The target is BFS05_00335, a UPF0102 protein from Gardnerella, possibly just one domain of it. Its site combines aromatic and aliphatic side chains, an exposed strand edge and flanking charges.

Target sequence: MKETHYTYEPYSDYALENTKYEYSEELIRSKISNLAEALCEEKDSKAIGALGETYASFKLIQKGWILLNRNWHSRFGELDIVMLTPDKILVFIEVKTRRSTRCGIPLEAITYKKRLKTRKTAMKWLQENGSQVRHCSTRFDAISITIPSKAIPSKNTNSDTQFSNEENIQFKHIQGAF

Starting minibinder, 72 residues: MSSRRLVKFEAEELAILAYQFRRGGIRNELARKRARRALKSAEKAAKKSPSAEKLAEEVRRQAEIFRRELDR

The predicted pose of the binder on its target:
């Protein structure tokens, strides 16, 4: 008989950690919800950035994208996320996470210098790993995550949508952005 | 990133690998590289912080399991 979730064992850190690190489709959904809550509550800017990269990763995993690397380093720079789409497009993804103000400040574009550095780093990744992954093309995407300010009250009375932290986070995925 | 956060990140990497593996994901040298990287990173973090050692032990165990599965 096949079991679809694991038994909780309250007296063992190993069992708890093992349970935490075995994913199913439902546990991925729960992970995304917990990450959304953490993004809305976190105040440290470095932690917000890391949470944003993780949030983006799991949102794409949920969509069936295959994660190949996160936080990949080379002497030329770093890659936030490397994934393969169901259509076999190898995608290098940059993630920007910020807390919005009420004035709707425009998102900062990825600088020309950062774009060049990312492309050079991606070429190194392809040199090292590209032959291991069947793909028909490559692409560079940007994901912008905007977290609402705590001070913004609801202006509409659709209360069901206001309970979800995930619906309060703007998630903008720009395919082929650079 | 604190040592405990780093080890948690690497445990998460292994869990994502396991998830993708069970669903017919990539079984190749890249998957092996990711598992080895996770292990090496966790061990380095555990040397810097005893509080991370217990999590690093779990990463070691999971990486060994995946190494065996990736080689079958």
């Amino acid at each position: 008989m096949k079991e679809t979730h694991y038994t909780y064992e309250p007296y063992s850190d190993y069992a708890l950690e093992n349970t935490k690190y075995e994913y199913s489709e439902e546990l991925i959904r729960s992970k995304i919800s917990n990450l959304a809550e953490a993004l809305c509550e976190e105040k440290d800017s470095k932690a917000i950035g890391a949470l944003g990269e993780t949030y983006a990763s799991f949102k794409l995993i949920q969509k069936g994208w295959i994660l190949l690397n996160r936080n990949w380093h080379s002497r030329f720079g770093e890659l936030d996320i490397v994934m393969l789409t169901p259509d076999k497009i190898l995608v290098f993804i940059e993630v920007k996470t910020r807390r919005s103000t009420r004035c709707g400040i425009p998102l900062e574009a990825i600088t020309y210098k950062k774009r060049l550095k990312t492309r050079k780093t991606a070429m190194k990744w392809l040199q090292e790993n590209g032959s291991q992954v069947r793909h028909c093309s490559t692409r560079f995407d940007a994901i912008s995550i905007t977290i609402p300010s705590k001070a913004i009250p609801s202006k509409n009375t659709n209360s069901d949508t206001q309970f979800s932290n995930e619906e309060n986070i703007q998630f903008k995925h720009i395919q082929g952005a650079f | 990133m604190s040592s405990r956060r780093l080890v948690k990140f690497e445990a998460e990497e292994l869990a994502i690998l396991a998830y993708q593996f069970r669903r017919g994901g990539i079984r190749n040298e890249l998957a092996r590289k990711r598992a080895r990287r996770a292990l090496k990173s966790a061990e380095k973090a555990a040397k810097k912080s005893p509080s991370a050692e217990k999590l690093a032990e779990e990463v070691r165990r999971q990486a060994e399991i995946f190494r065996r599965e990736l080689d079958r």

The binder's first helix lays I16 and Y19 on the hydrophobic patch around target Y23 and I61, while its second helix reaches the strand at target L68. All structures and outcomes here are computed, and none rests on a binding measurement. Substitutions are always in the binder, and each variant is built on and compared with the baseline, the best design so far.

## Variant 1: R5F/E12W/L55N

Binder E12, in helix 1, forms salt bridges with target K31 and R70 and rests against F58. Binder R5 and L55 make no consistent contact.

The variant underperforms badly in silico, with no reliable placement on the target. A bulky, neutral tryptophan cannot replace those salt bridges, a plausible cause, though the other substitutions may contribute.

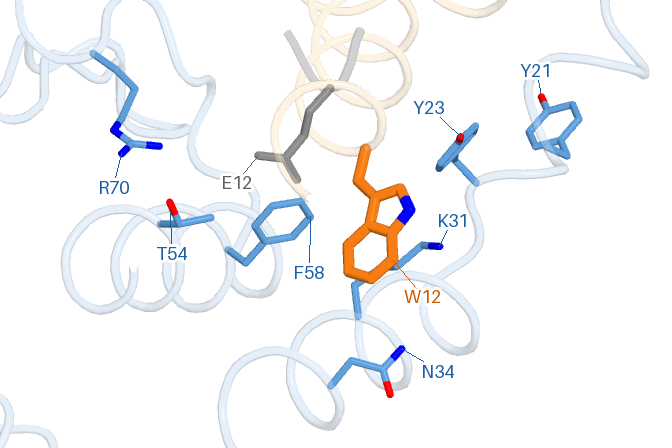
E12W near target K31, F58 and R70, with the old side chain gray, the new one orange and target residues blue. Here and below, any dashes link polar atoms that lie close in one sampled model; the description keeps to bonds found in a majority of the models.

## Variant 2: A11F/R22F/I26A

In helix 1, binder A11 has no regular partner and R22 hydrogen-bonds to the backbone of target Y23. Binder I26, in the following loop, touches target V133.

This combination is computed to be strongly unfavorable. The new F11, F22 and A26 meet target Y23, L16 and I66 respectively, but the binder shifts and its F9 and E12 lose target R70. The added hydrophobic contacts apparently cannot compensate.

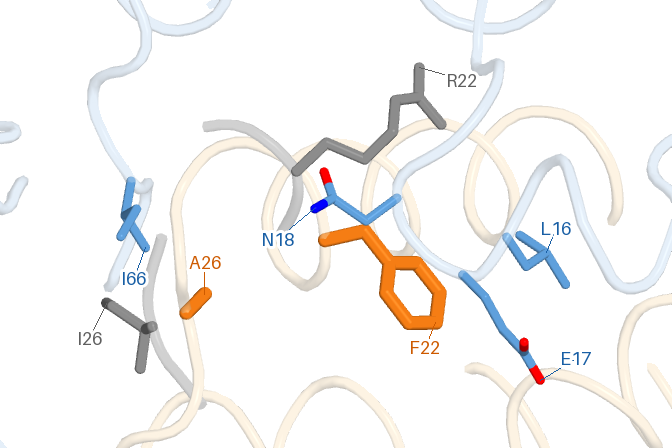
R22F and I26A near target L16, E17 and I66, with the old binder overlaid on the new pose.

## Variant 3: F9Y/R34E

Binder F9 lies against target R70, and binder R34, in helix 2, hydrogen-bonds to the backbone of target L67 and L68.

The pair is predicted to be very damaging, leaving the binding mode uncertain. Glutamate cannot donate hydrogen bonds to backbone carbonyls as arginine does, which may matter, but the tyrosine's effect cannot be separated.

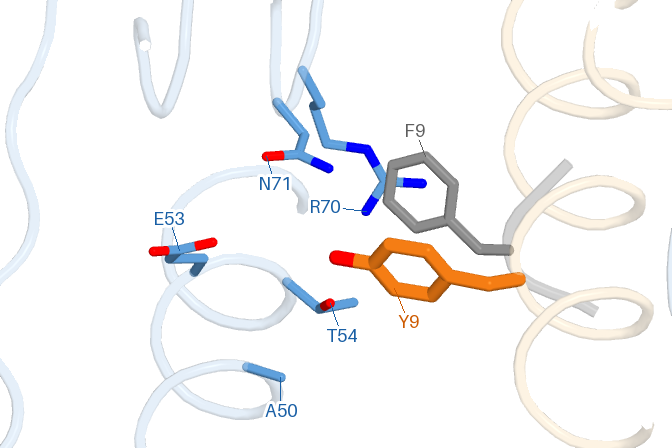
F9Y near target T54, R70 and N71, with the variant overlaid on the earlier pose.

## Variant 4: K8F/I16T/K54E

Binder I16 nestles among target Y23, F58, I61 and L67. Neither lysine engages the target consistently.

By the score, the result is far inferior, and no dependable complex emerges. Threonine is smaller and more polar than isoleucine, so it probably underfills this hydrophobic pocket.

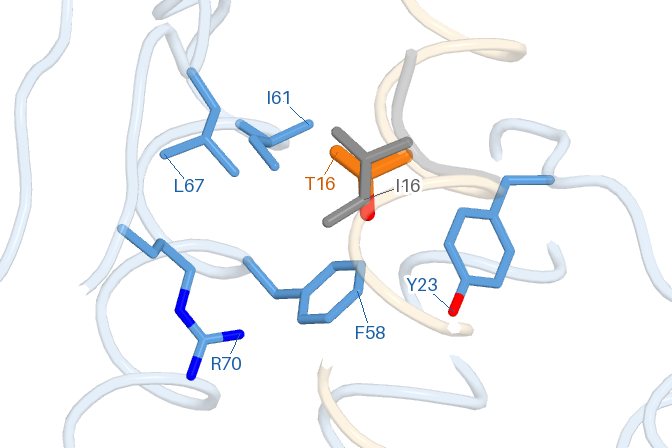
I16T among target Y23, F58, I61 and L67.

## Variant 5: E12I/N28P/E58R

Binder E12 pairs with target K31 and R70, while binder N28, starting helix 2, hydrogen-bonds to the backbone of target Q132. Binder E58, in helix 3, has no stable contact.

The set is computed to be highly unfavorable, and its docking is unresolved. Losing the carboxylate is again a suspect, although proline also removes a hydrogen-bond donor.

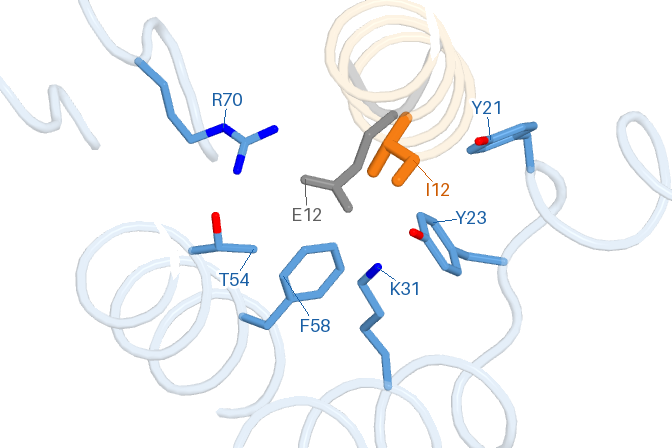
E12I near target K31, F58 and R70, with the variant superimposed on the earlier pose.

## Variant 6: I16Y/R34Q

Binder I16 occupies the hydrophobic pocket, and binder R34 holds the target's strand edge.

In silico, this variant underperforms by a wide margin. The tyrosine keeps target Y23, F58 and I61 but loses L67, and the glutamine only grazes the strand. The binder moves, breaking its E12 salt bridge to target R70. An oversized ring, a shortened reach to the strand, or both could be responsible.

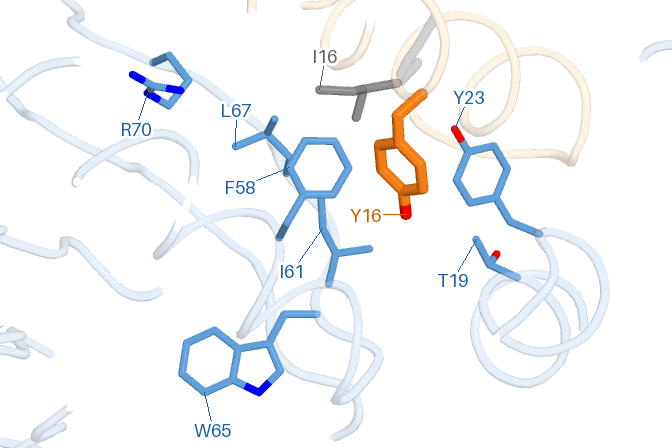
I16Y among target Y23, F58, I61 and L67.

## Variant 7: A11I/I65E

Neither binder A11, in helix 1, nor binder I65, in helix 3, has a lasting target contact.

The pair is predicted to be advantageous and replaces the starting design as the baseline. Binder I11 touches target Y11 and L16, while binder E65 stays off the interface. Binder R5 and K8 also gain salt bridges to target E9. Engaging the target's N-terminal segment probably helps, though neither substitution can be credited alone.

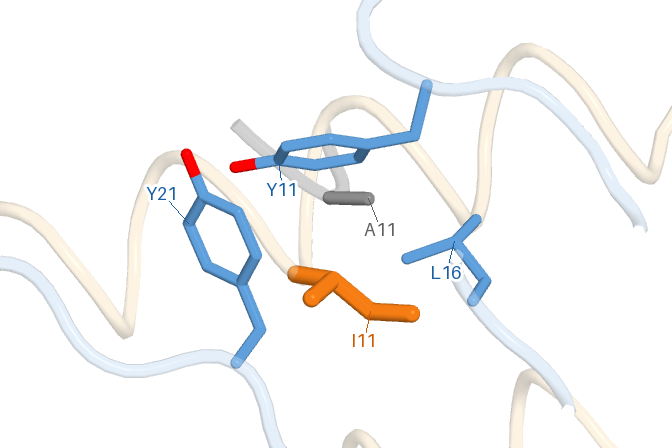
A11I beside target Y11, L16 and Y21.

## Variant 8: N28Y/L30H

In this baseline, binder N28 has no persistent partner, and binder L30 only brushes target L68, N129, Q132 and V133.

The variant is much inferior by the score. The histidine contacts target L68 and the tyrosine finds nothing, while distant binder R4 and K8 lose salt bridges to target D13 and E9 respectively. The local contacts do not explain so large a drop.

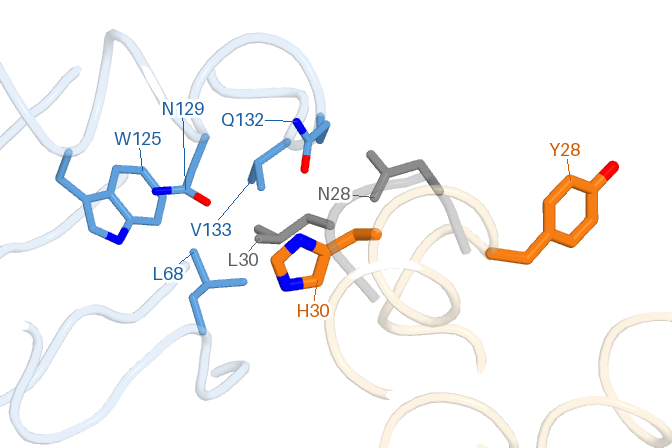
L30H and N28Y near target L68, W125, N129 and Q132.

## Variant 9: M1I/I16M/Q20N

Binder M1 touches target Y6, and binder I16 fills the pocket. Binder Q20 lies along target I66 and L67, hydrogen-bonding to the latter's backbone.

These substitutions are predicted to be severely damaging, with no trustworthy bound arrangement. Shape may matter as much as chemical class: methionine lacks isoleucine's branching, and asparagine may be too short to reach the strand.

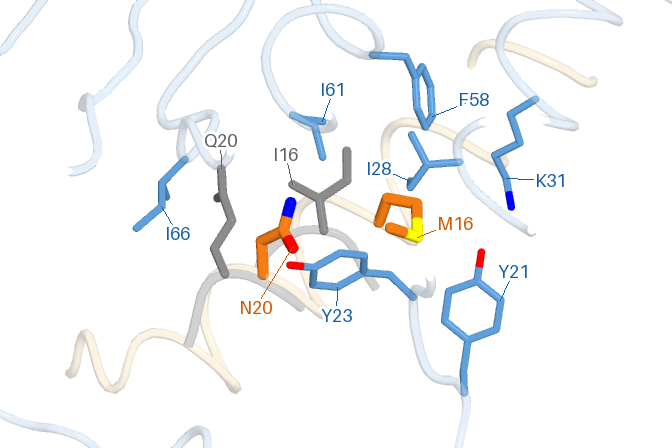
I16M and Q20N near target Y23, F58, I61 and I66.

## Variant 10: K8R/E10K/R34K

Binder K8 forms salt bridges with target E9 and D13 and a hydrogen bond to the Y11 backbone. Binder E10 has no regular contact, and binder R34 bonds to the backbone of target L67.

This variant underperforms in silico. Binder K34 still reaches the strand, at target L68, but binder R8 retains only its contact with target L16. Binder F9, E12 and E13 all lose target R70. Arginine may fit the lysine's niche poorly, and the charge reversal could also contribute.

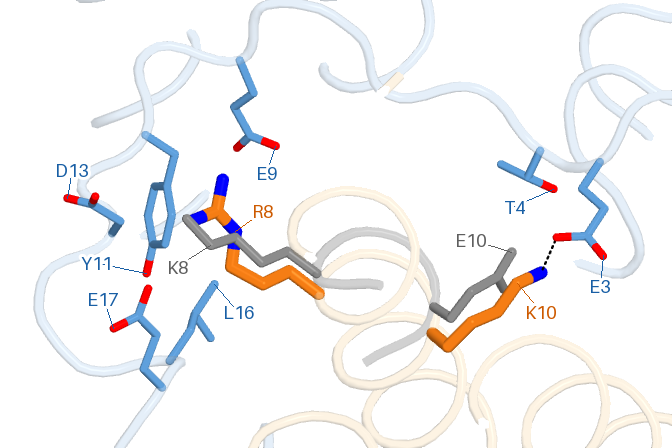
K8R and E10K with target E9, Y11, D13 and L16.

## Variant 11: I11A/Y19F/G25R

Binder I11 touches target Y11 and L16, and binder Y19 sits against target Y23, S24, I28 and I61. Binder G25, in the loop, skims target I66.

The trio outperforms the baseline in silico and takes its place. Binder R25 hydrogen-bonds to the backbone of target I61 and lies across G64 and I66. The phenylalanine keeps the tyrosine's partners and adds target E25, while the restored alanine meets target Y21. The new loop contacts are a plausible source of the gain, and isoleucine at binder position 11 appears dispensable here.

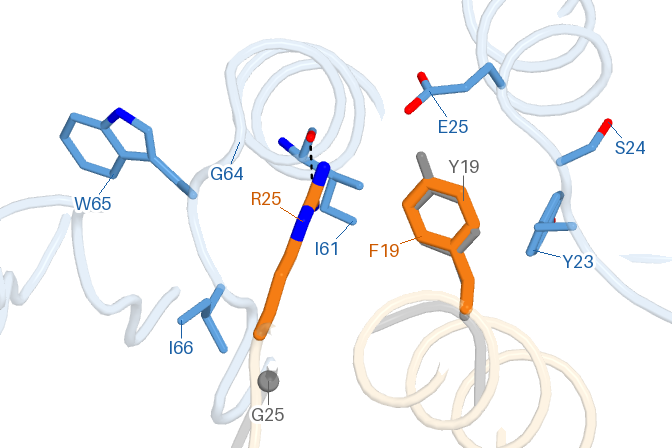
Y19F and G25R near target Y23, E25, I61, G64 and I66.

## Variant 12: E12A/E13D/L55A

Binder E12 now hydrogen-bonds to target Y8 and Y23 besides bridging K31 and R70. Binder E13 also pairs with target R70, and binder L55, in helix 3, touches target L16 and E17.

The change is computed to be very unfavorable, and the binder cannot be placed with confidence. Alanine erases the polar network at position 12, probably the main cost, although the other two side chains also lose reach.

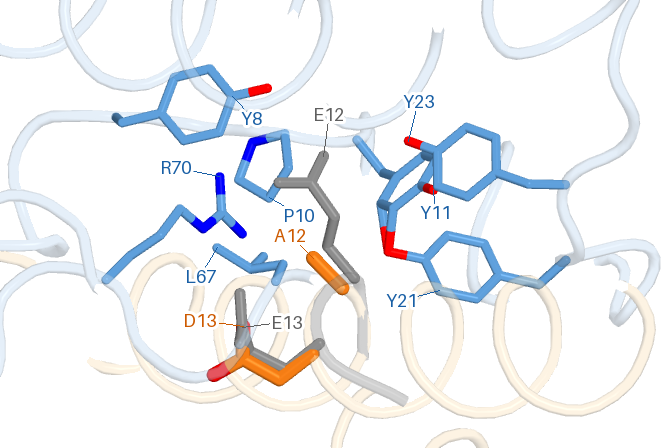
E12A and E13D near target Y8, Y23 and R70, with the variant overlaid on the earlier pose.

## Variant 13: F9Q/A35M

Binder F9 leans on target R70, whereas binder A35, in helix 2, has no consistent partner.

By the score, this pair is inferior. The glutamine hydrogen-bonds to target N71 and the R70 backbone, and the methionine remains unengaged. Elsewhere, binder R5 and R22 lose salt bridges to target E9 and E22 respectively. The new bonds seem insufficient to offset those losses and the missing ring.

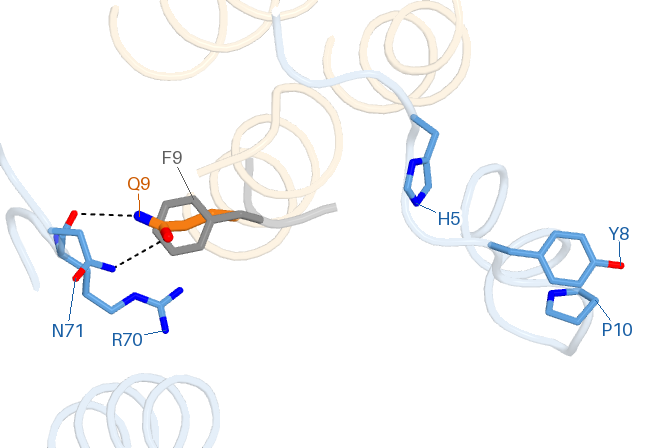
F9Q near target Y8, R70 and N71.

## Variant 14: K8R/F9Y/E12M

Along helix 1, binder K8 pairs with target E9 and D13, binder F9 covers target R70, and binder E12 bridges target K31 and R70.

The combination is predicted to be heavily damaging and yields no well-defined complex. Methionine approximates glutamate's length without its charge, again suggesting that the carboxylate matters. However, both accompanying substitutions also appear in earlier unfavorable variants.

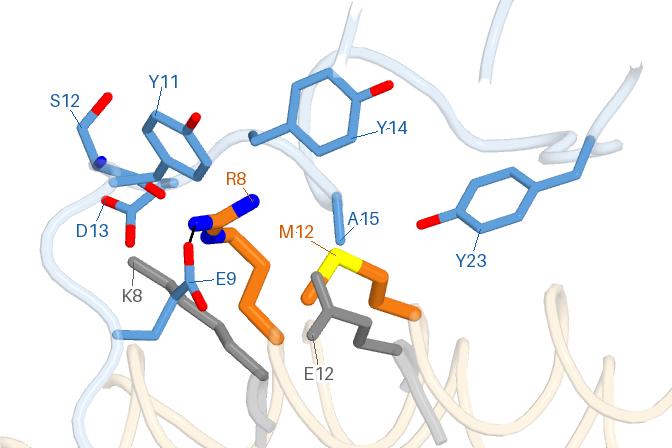
E12M and K8R near target E9, Y11, D13 and Y23.

## Variant 15: I16D/F19I/R27K

Binder I16 and F19 share the hydrophobic patch around target Y23 and I61. Binder R27, in the loop, sits near the like-charged target R134.

This variant greatly underperforms in silico, with no convincing orientation. Burying aspartate among nonpolar residues is probably costly. Isoleucine also gives up the ring's broad surface, and lysine keeps the positive charge.

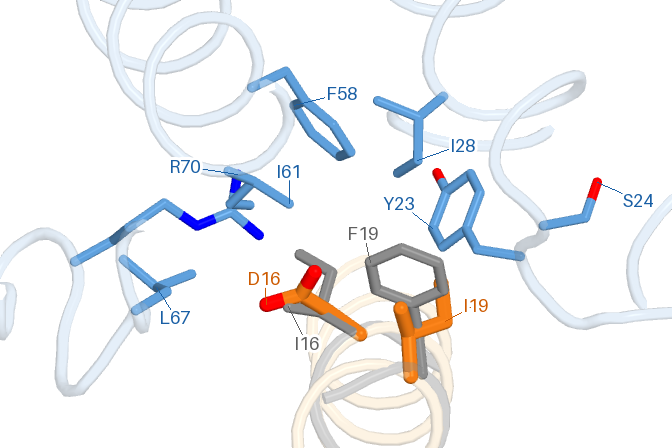
F19I and I16D near target Y23, I28, F58 and I61, with the variant superimposed on the earlier pose.

## The resulting design

Variant 11 is the overall best, far superior to the start by the score and with a confidently predicted interface. Its net substitutions are Y19F/G25R/I65E.

Final sequence: MSSRRLVKFEAEELAILAFQFRRGRIRNELARKRARRALKSAEKAAKKSPSAEKLAEEVRRQAEEFRRELDR

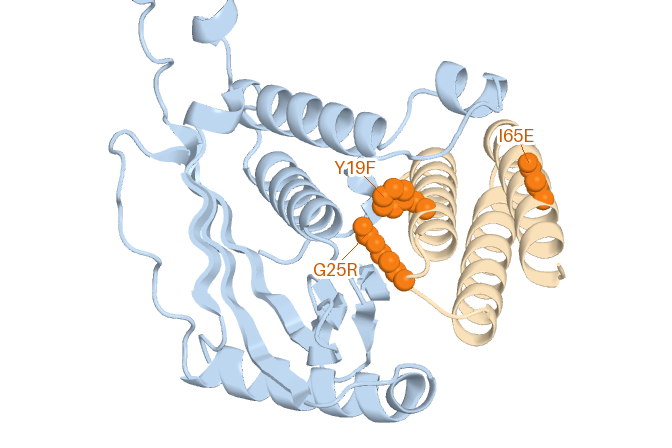
The final complex, with the target pale blue, the binder pale orange and the side chains of Y19F/G25R/I65E as orange spheres.

The predictions favor a first helix with a closely fitted hydrophobic center: isoleucine at binder position 16 against target Y23, F58, I61 and L67, and an aromatic ring at binder position 19. Beside it, they favor binder E12 between target K31 and R70, supported by binder F9 and E13, plus binder K8 facing target E9 and D13. Long hydrogen-bond donors, binder Q20, R25 and R34, suit the target's exposed backbone at L67, I61 and L68.

Because every variant combines substitutions, these preferences are inferences. The clearest things to avoid are removing the charge at binder position 12 and changing the shape or polarity at position 16, since every such variant is computed to be strongly unfavorable. The predictions also argue for caution with conservative swaps at the interface, and against new contacts that come at the expense of those around target R70.